The site on the bacterial ribonuclease P protein component posed an awkward chemical problem. It offered a small patch of nonpolar side chains and backbone, ringed by arginines and lysines. Those residues have charged tips on long hydrocarbon stems, so a binder can meet them with an acid or with a nonpolar surface. All structures and binding effects here were computed, not measured.

The target sequence: MLPREHRLTSGEDFRSATRHGRRAGTRTLVAHLWVPSEELPARVGFVVSKAVGPAVTRNRVKRRLRHLAREQVSSLPGSAVLVIRALPASADASYDELGRDLATALERIS

The starting minibinder, 66 residues long: MSEFYRKLVDKAKNGATDDELDDLLLFAIQKLDALGALGLKGSREYSDAEDLAAAAWAEIQAIENQ

Modelled complex:
């Protein structure tokens, strides 16, 4: 689990990340990265919707992405807001493929 | 905000279930993707869909963090 200070909760920050952030899409996920001027810890949010599959599948994908994102948090710019949206292909992707796609997306938007 | 989106935002903030909040967020995100692909990020509907996504997101997070 991500520590509470690294969880994206604000609807306005979510909007800012999707509206103003840099966007990169891969086969299994889309990432939005926004770096506001405030000095706050990096925050991450996950969108894993019904498009991915039934609840069991969505929970598994969300847990995998959360674990992978924890490994990336320290490399994010200090006040970054990261939104990760799982695409339908994430349901059948391996953990390693999700990790490679996340790393690829972050390289493109960093 | 159009009346259609205002009603959806009101539902997200007042009495929507977890499943309904997920549906509202997905609907809004899909609308944002579609309008963005059409070059309509400046449209009223795009702004309304952003408001809906933000409202649904905040309510989902309020539930998940309690």
């Amino acid at each position: 689990m991500l520590p509470r200070e690294h969880r994206l909760t604000s609807g306005e920050d979510f909007r800012s990340a999707t509206r103003h952030g840099r966007r990169a899409g891969t086969r299994t996920l889309v990432a939005h990265l926004w770096v506001p001027s405030e000095e706050l810890p990096a925050r991450v949010g996950f969108v894993v919707s019904k498009a991915v599959g039934p609840a069991v599948t969505r929970n598994r994908v969300k847990r995998r992405l959360r674990h992978l994102a924890r490994e990336q948090v320290s490399s994010l710019p200090g006040s970054a807001v990261l939104v990760i949206r799982a695409l339908p292909a994430s349901a059948d992707a391996s953990y390693d493929e999700l990790g490679r796609d996340l790393a690829t997306a972050l390289e493109r938007i960093s | 905000m159009s009346e259609f989106y205002r009603k959806l935002v009101d539902k997200a903030k007042n009495g929507a279930t977890d499943d309904e909040l997920d549906d509202l967020l997905l609907f809004a995100i899909q609308k944002l993707d579609a309008l963005g692909a059409l070059g309509l990020k400046g449209s009223r509907e795009y702004s309304d869909a952003e408001d809906l996504a933000a409202a649904a997101w905040a309510e989902i997070q309020a539930i998940e963090n309690q």

Binder helix 2 ran past target V47, S49, K50 and R85. Helix 3 laid W57 against target L8, F14, G45 and F46, with acids reaching to R15, R19 and K62. A script chose each change and applied it to the incumbent, the best design so far.

## Mutant 1: E50F

Binder E50 lay against target R15 and R19 and formed a salt bridge with R19. The E50F variant was predicted to bind far worse. It had no reliable docked structure to inspect, but a rigid ring may have been too bulky between the arginines.

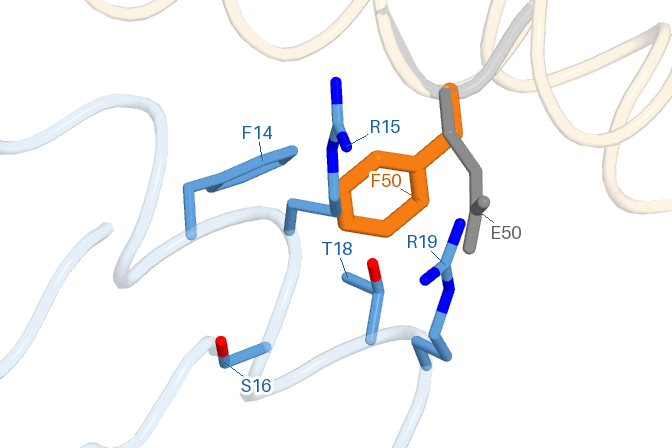
E50F laid onto the earlier pose near target R15, T18 and R19, with the old side chain gray, the new one orange and target residues blue. These views use one predicted model apiece and draw its polar contacts as dashes; the text goes by what most predictions agree on, which may be fewer bonds.

## Mutant 2: A53V

Binder A53 only grazed target F14. In the model, A53V made for a much worse binder. Its placement was uncertain, though branched valine might crowd this spot, and it also suits a helix less well than alanine.

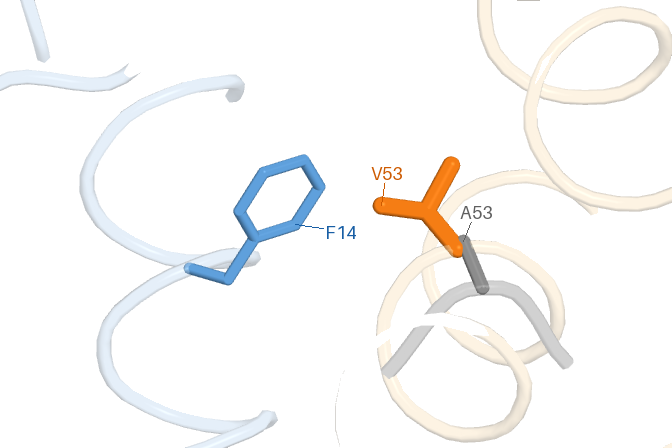
A53V beside target F14.

## Mutant 3: D19E

Binder D19, on helix 2, formed a salt bridge with target K50. With D19E, predicted affinity was neither raised nor lowered, and the incumbent stayed. Glutamate kept the bridge and also leaned on the lysine, whose flexibility presumably accommodated either acid.

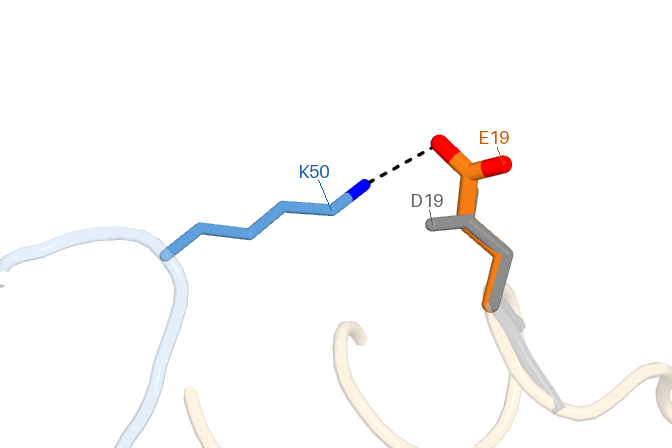
D19E beside target K50.

## Mutant 4: E64K

Binder E64, near the end of helix 3, paired with target K62. E64K yielded a binder expected to grip less firmly. The new lysine sat close to K62, suggesting repulsion, and the hydrogen bond from binder N65 to target R7 disappeared.

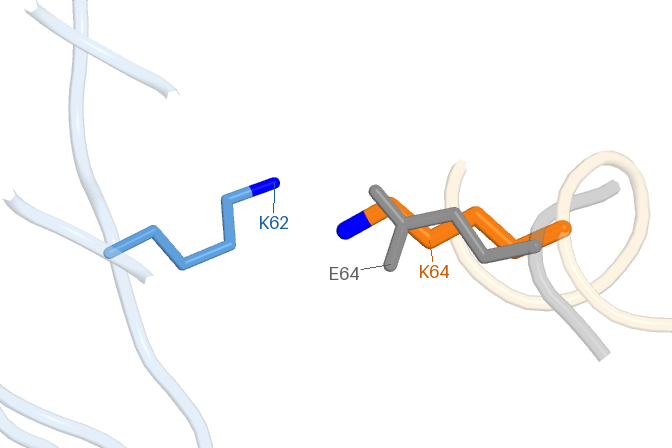
E64K beside target K62.

## Mutant 5: A54N

Binder A54 rested on target G11. Carrying A54N, the design was predicted to be far weaker than the incumbent. The model could not place it with confidence; a short polar amide may have been costly to bury so near the target's helix.

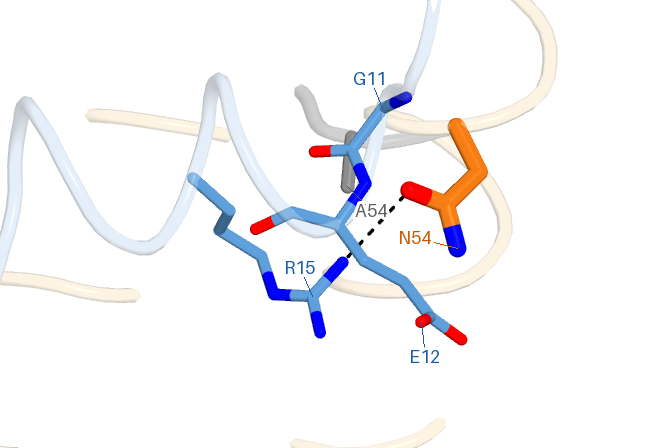
A54N near target G11, E12 and R15.

## Mutant 6: A53Q

The next change returned to binder A53 and its light contact with target F14. A53Q was predicted to reduce affinity sharply, again leaving no dependable bound structure. Glutamine is comfortable in helices, so lack of room seemed the simplest explanation covering both it and valine.

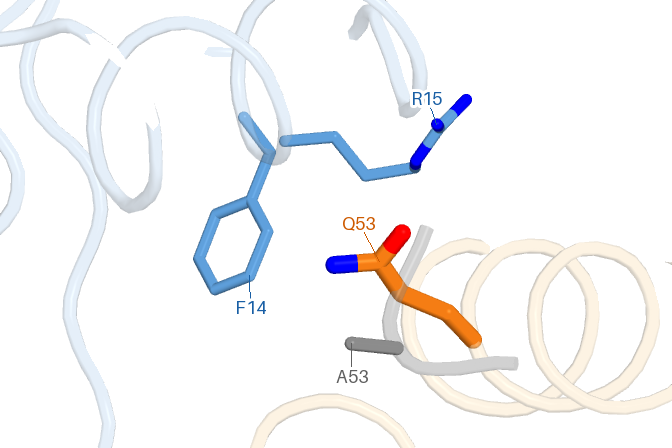
A53Q near target F14 and R15.

## Mutant 7: E64D

E64D shortened the binder acid that paired with target K62. The variant bound far worse in the prediction, with no trustworthy docking. Aspartate has less reach and is a poorer helix former, but the size of the loss was unexplained.

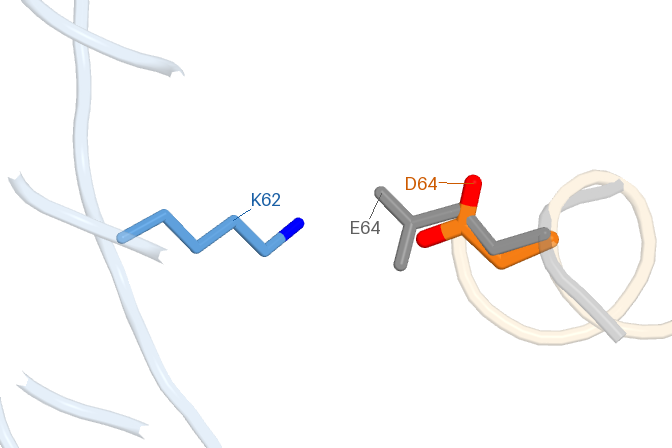
E64D laid onto the earlier pose beside target K62.

## Mutant 8: I63R

Binder I63, on helix 3, had no lasting contact with the target. I63R made for a better binder in the model and became the incumbent. The arginine had no lasting contact either, so the interface did not explain the gain. An exposed position may simply have preferred a polar residue.

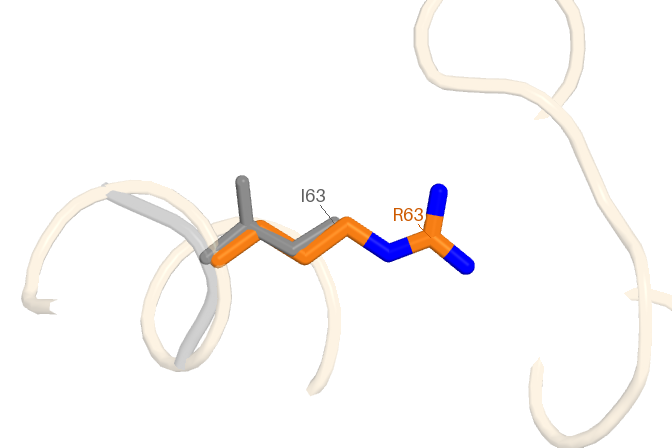
I63R, with no target residue close enough to draw.

## Mutant 9: A58M

Binder A58 just brushed target T9 and G11. With A58M added to I63R, predicted affinity rose, and the change was kept. Methionine settled onto G11, plausibly covering the surface that glycine leaves open.

Helix 2 contacts also shifted, which may have contributed. Binder D22 gained contact with target K50 and a salt bridge to R58. Binder L25 traded target F14 for S49, while binder L26 and I29 left target S49 and V47, respectively.

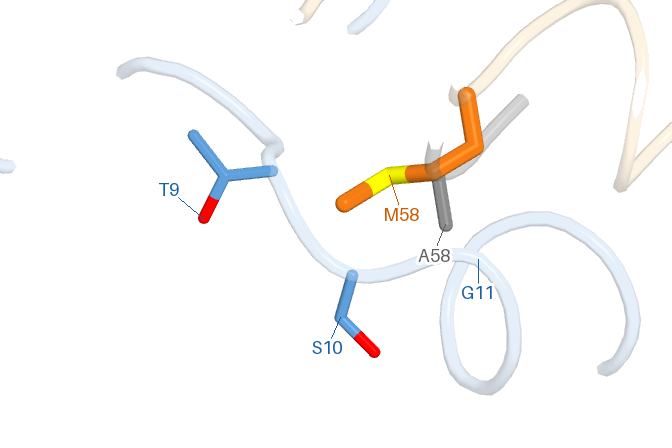
A58M near target T9, S10 and G11.

## Mutant 10: W57F

Binder W57 now lay against target L8 and F14 and hydrogen-bonded to the F46 backbone. W57F yielded a binder predicted to grip far less firmly. Phenylalanine still reached target L8, F14 and G45, and binder L26 and I29 regained their contacts. The smaller ring lacks the indole NH, however, so both size and the hydrogen bond probably mattered.

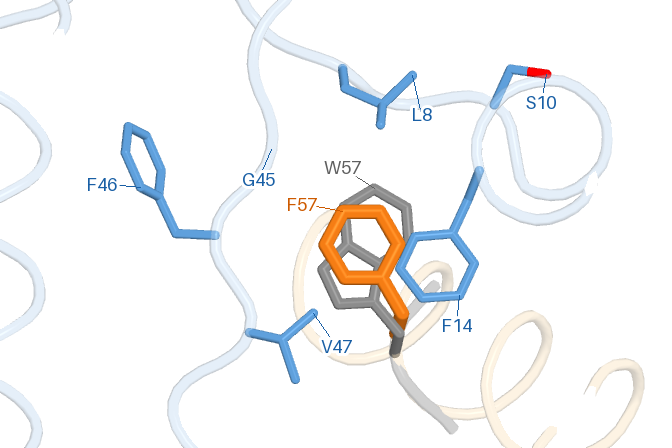
W57F among target L8, F14, G45, F46 and V47.

## Mutant 11: A54M

In this incumbent, binder A54 sat against target F14. Carrying A54M, the design was predicted to be about as strong, and the change was not adopted. Methionine spread across target G11, F14 and R15. A flexible nonpolar chain apparently fitted where asparagine, on the earlier background, had not.

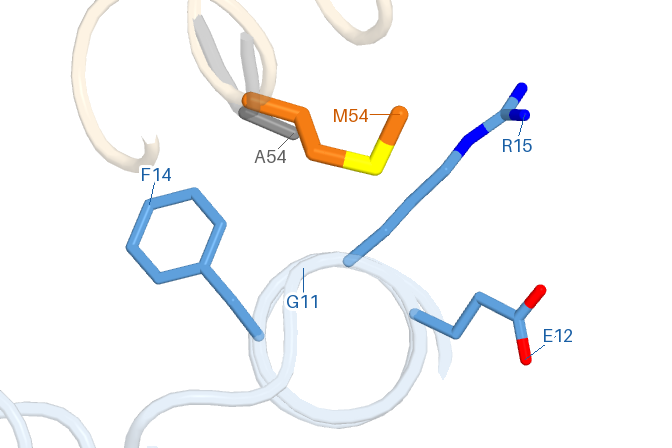
A54M near target G11, F14 and R15.

## Mutant 12: I60Y

Binder I60 made no consistent target contact. I60Y was predicted to reduce affinity greatly. Tyrosine only skimmed target K62, while binder L25 lost target V47 and S49. The larger ring may have disturbed how the binder's helices sat together.

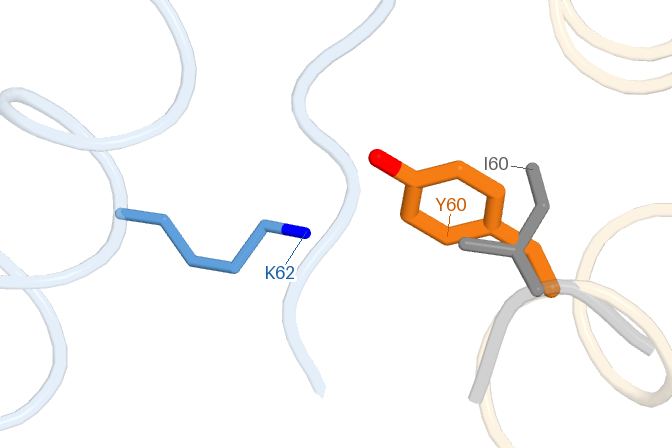
I60Y near target K62.

## Mutant 13: D23R

Binder D23 formed a salt bridge with target K50. The D23R variant was predicted to bind worse. Arginine hardly met the lysine, and binder L25 lost target S49. Reversing the charge beside K50 was the likely cost.

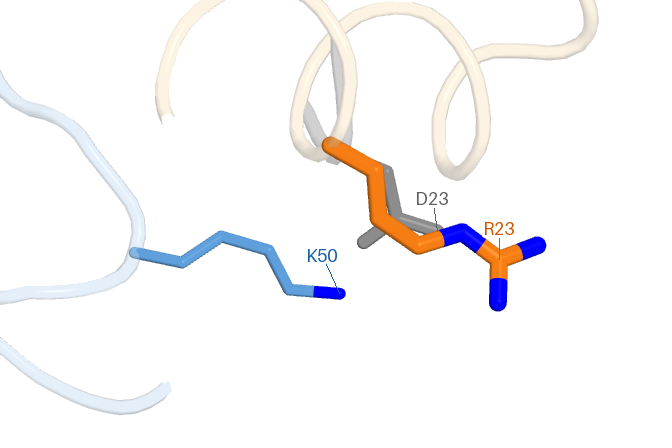
D23R beside target K50.

## Mutant 14: E50L

Binder E50 still lay along target R15 and R19, salt-bridged to the latter. E50L made for a better predicted binder and joined I63R and A58M in the incumbent.

Leucine gave up the bridge but nestled against target R15, T18 and R19. Binder L26 regained target S49, and binder K41 hydrogen-bonded to the backbone of target R19. The arginine stems and threonine seemed to form a nonpolar shelf that suited leucine, though not the larger phenylalanine.

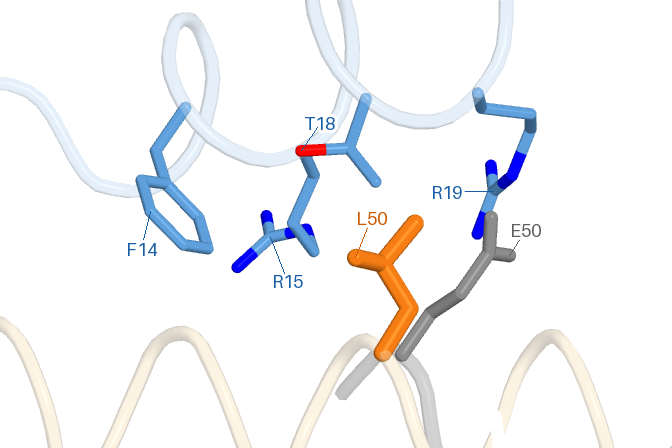
E50L near target F14, R15, T18 and R19.

## Mutant 15: D33T

Binder D33 paired with target R85. With D33T, computed affinity was essentially unchanged, so the incumbent stood. Threonine made only a glancing contact with R85, suggesting that the salt bridge had contributed little.

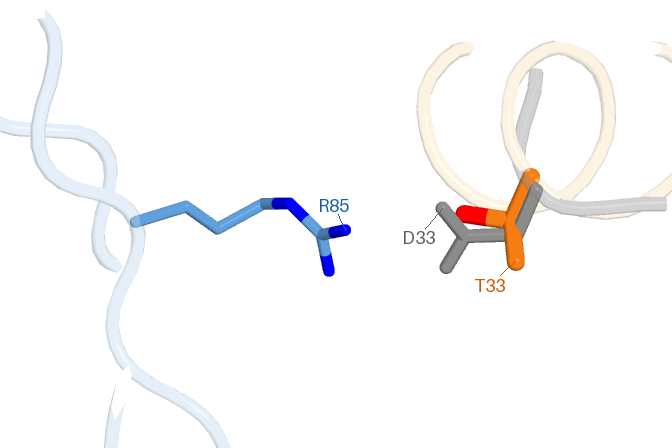
D33T beside target R85.

## Mutant 16: D22F

Binder D22 touched target K50 and formed a salt bridge with R58. D22F yielded a binder expected to grip about as firmly, and it was not kept. The ring lay against both residues, and binder D19, D23 and L26 made new contacts with target K50. These may have offset the lost charge pair.

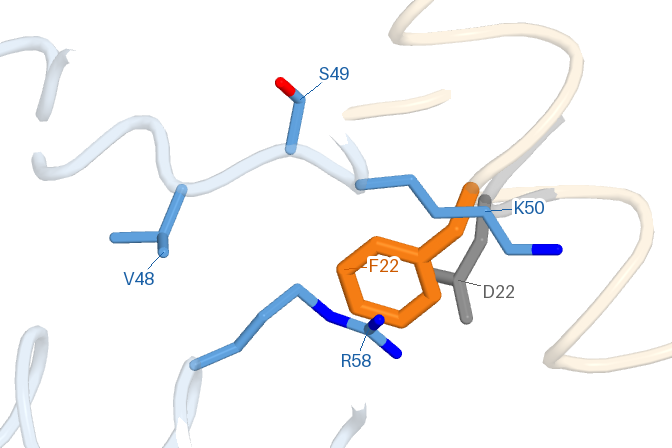
D22F near target S49, K50 and R58.

## Mutant 17: L50Q

Binder L50 covered target R15, T18 and R19. Carrying L50Q, the design was predicted to be weaker than the incumbent. Glutamine hydrogen-bonded to R19 and lay against it, but left R15 and T18, and the contacts recently gained by binder L26 and K41 vanished. This supported the idea that a fitted nonpolar surface was worth more here than a polar bond.

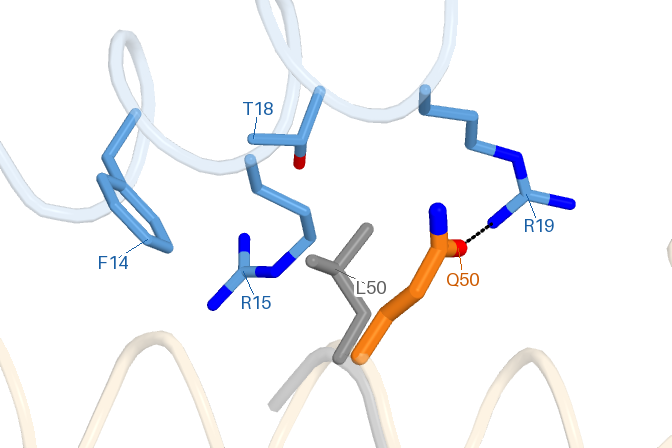
L50Q near target R15, T18 and R19.

## Mutant 18: E64P

Binder E64 by now bridged to target K62 and R66. E64P was predicted roughly to preserve affinity and was not adopted. Proline held no steady target contact, and binder D19, L26 and W57 lost their links to target K50, S49 and V47, respectively.

The acid therefore looked dispensable on this background, perhaps because a helix end can fray. That fitted repulsion as lysine's problem, but lost reach alone could hardly account for aspartate.

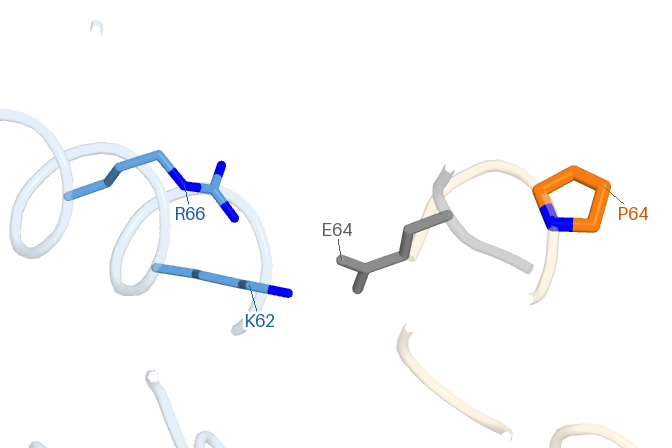
E64P near target K62 and R66.

## Mutant 19: M58Q

Binder M58 lay over target T9 and G11. The M58Q variant bound about equally in the model, leaving the incumbent in place. Glutamine stayed on G11 and hydrogen-bonded to the T9 backbone. Among other shifts, binder S47 gained a hydrogen bond to target R15, while binder K41 lost its bond to target R19. Reaching G11 seemed to matter more than being nonpolar.

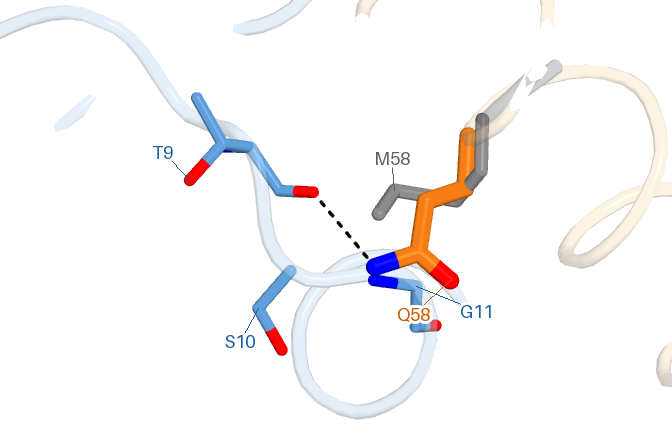
M58Q near target T9, S10 and G11.

## The resulting design

The best design carried I63R, A58M and E50L. It was predicted to bind far better than the start, with a confidently modelled interface.

Its sequence: MSEFYRKLVDKAKNGATDDELDDLLLFAIQKLDALGALGLKGSREYSDALDLAAAAWMEIQARENQ

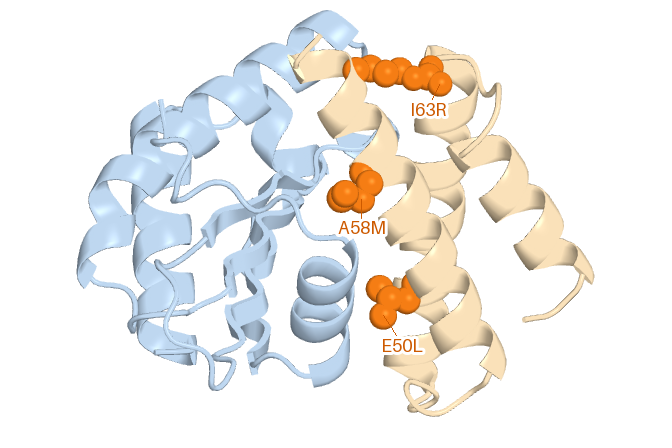
The final complex, with the target pale blue, the binder pale orange and the side chains that differ from the start as orange spheres.

## What this target wanted

The predictions favored a closely fitted core on binder helix 3. Tryptophan at 57 anchored it against target L8, F14 and V47 and bonded to the F46 backbone. Position 50 did best with a medium aliphatic side chain across target R15, T18 and R19. Position 58 favored a long, flexible one over target G11, position 53 favored alanine, and 54 accepted alanine or methionine. Away from the target, arginine was preferred to isoleucine at 63.

The rim was more negotiable. The predictions favored keeping binder D23 opposite target K50, but the salt bridges from binder 22, 33 and 64 could each be given up, and either acid served at 19. They argued against positive charges facing target K50 or K62, aromatic rings at binder 50 or 60, enlarging 53, shrinking 57, asparagine at 54 and aspartate at 64.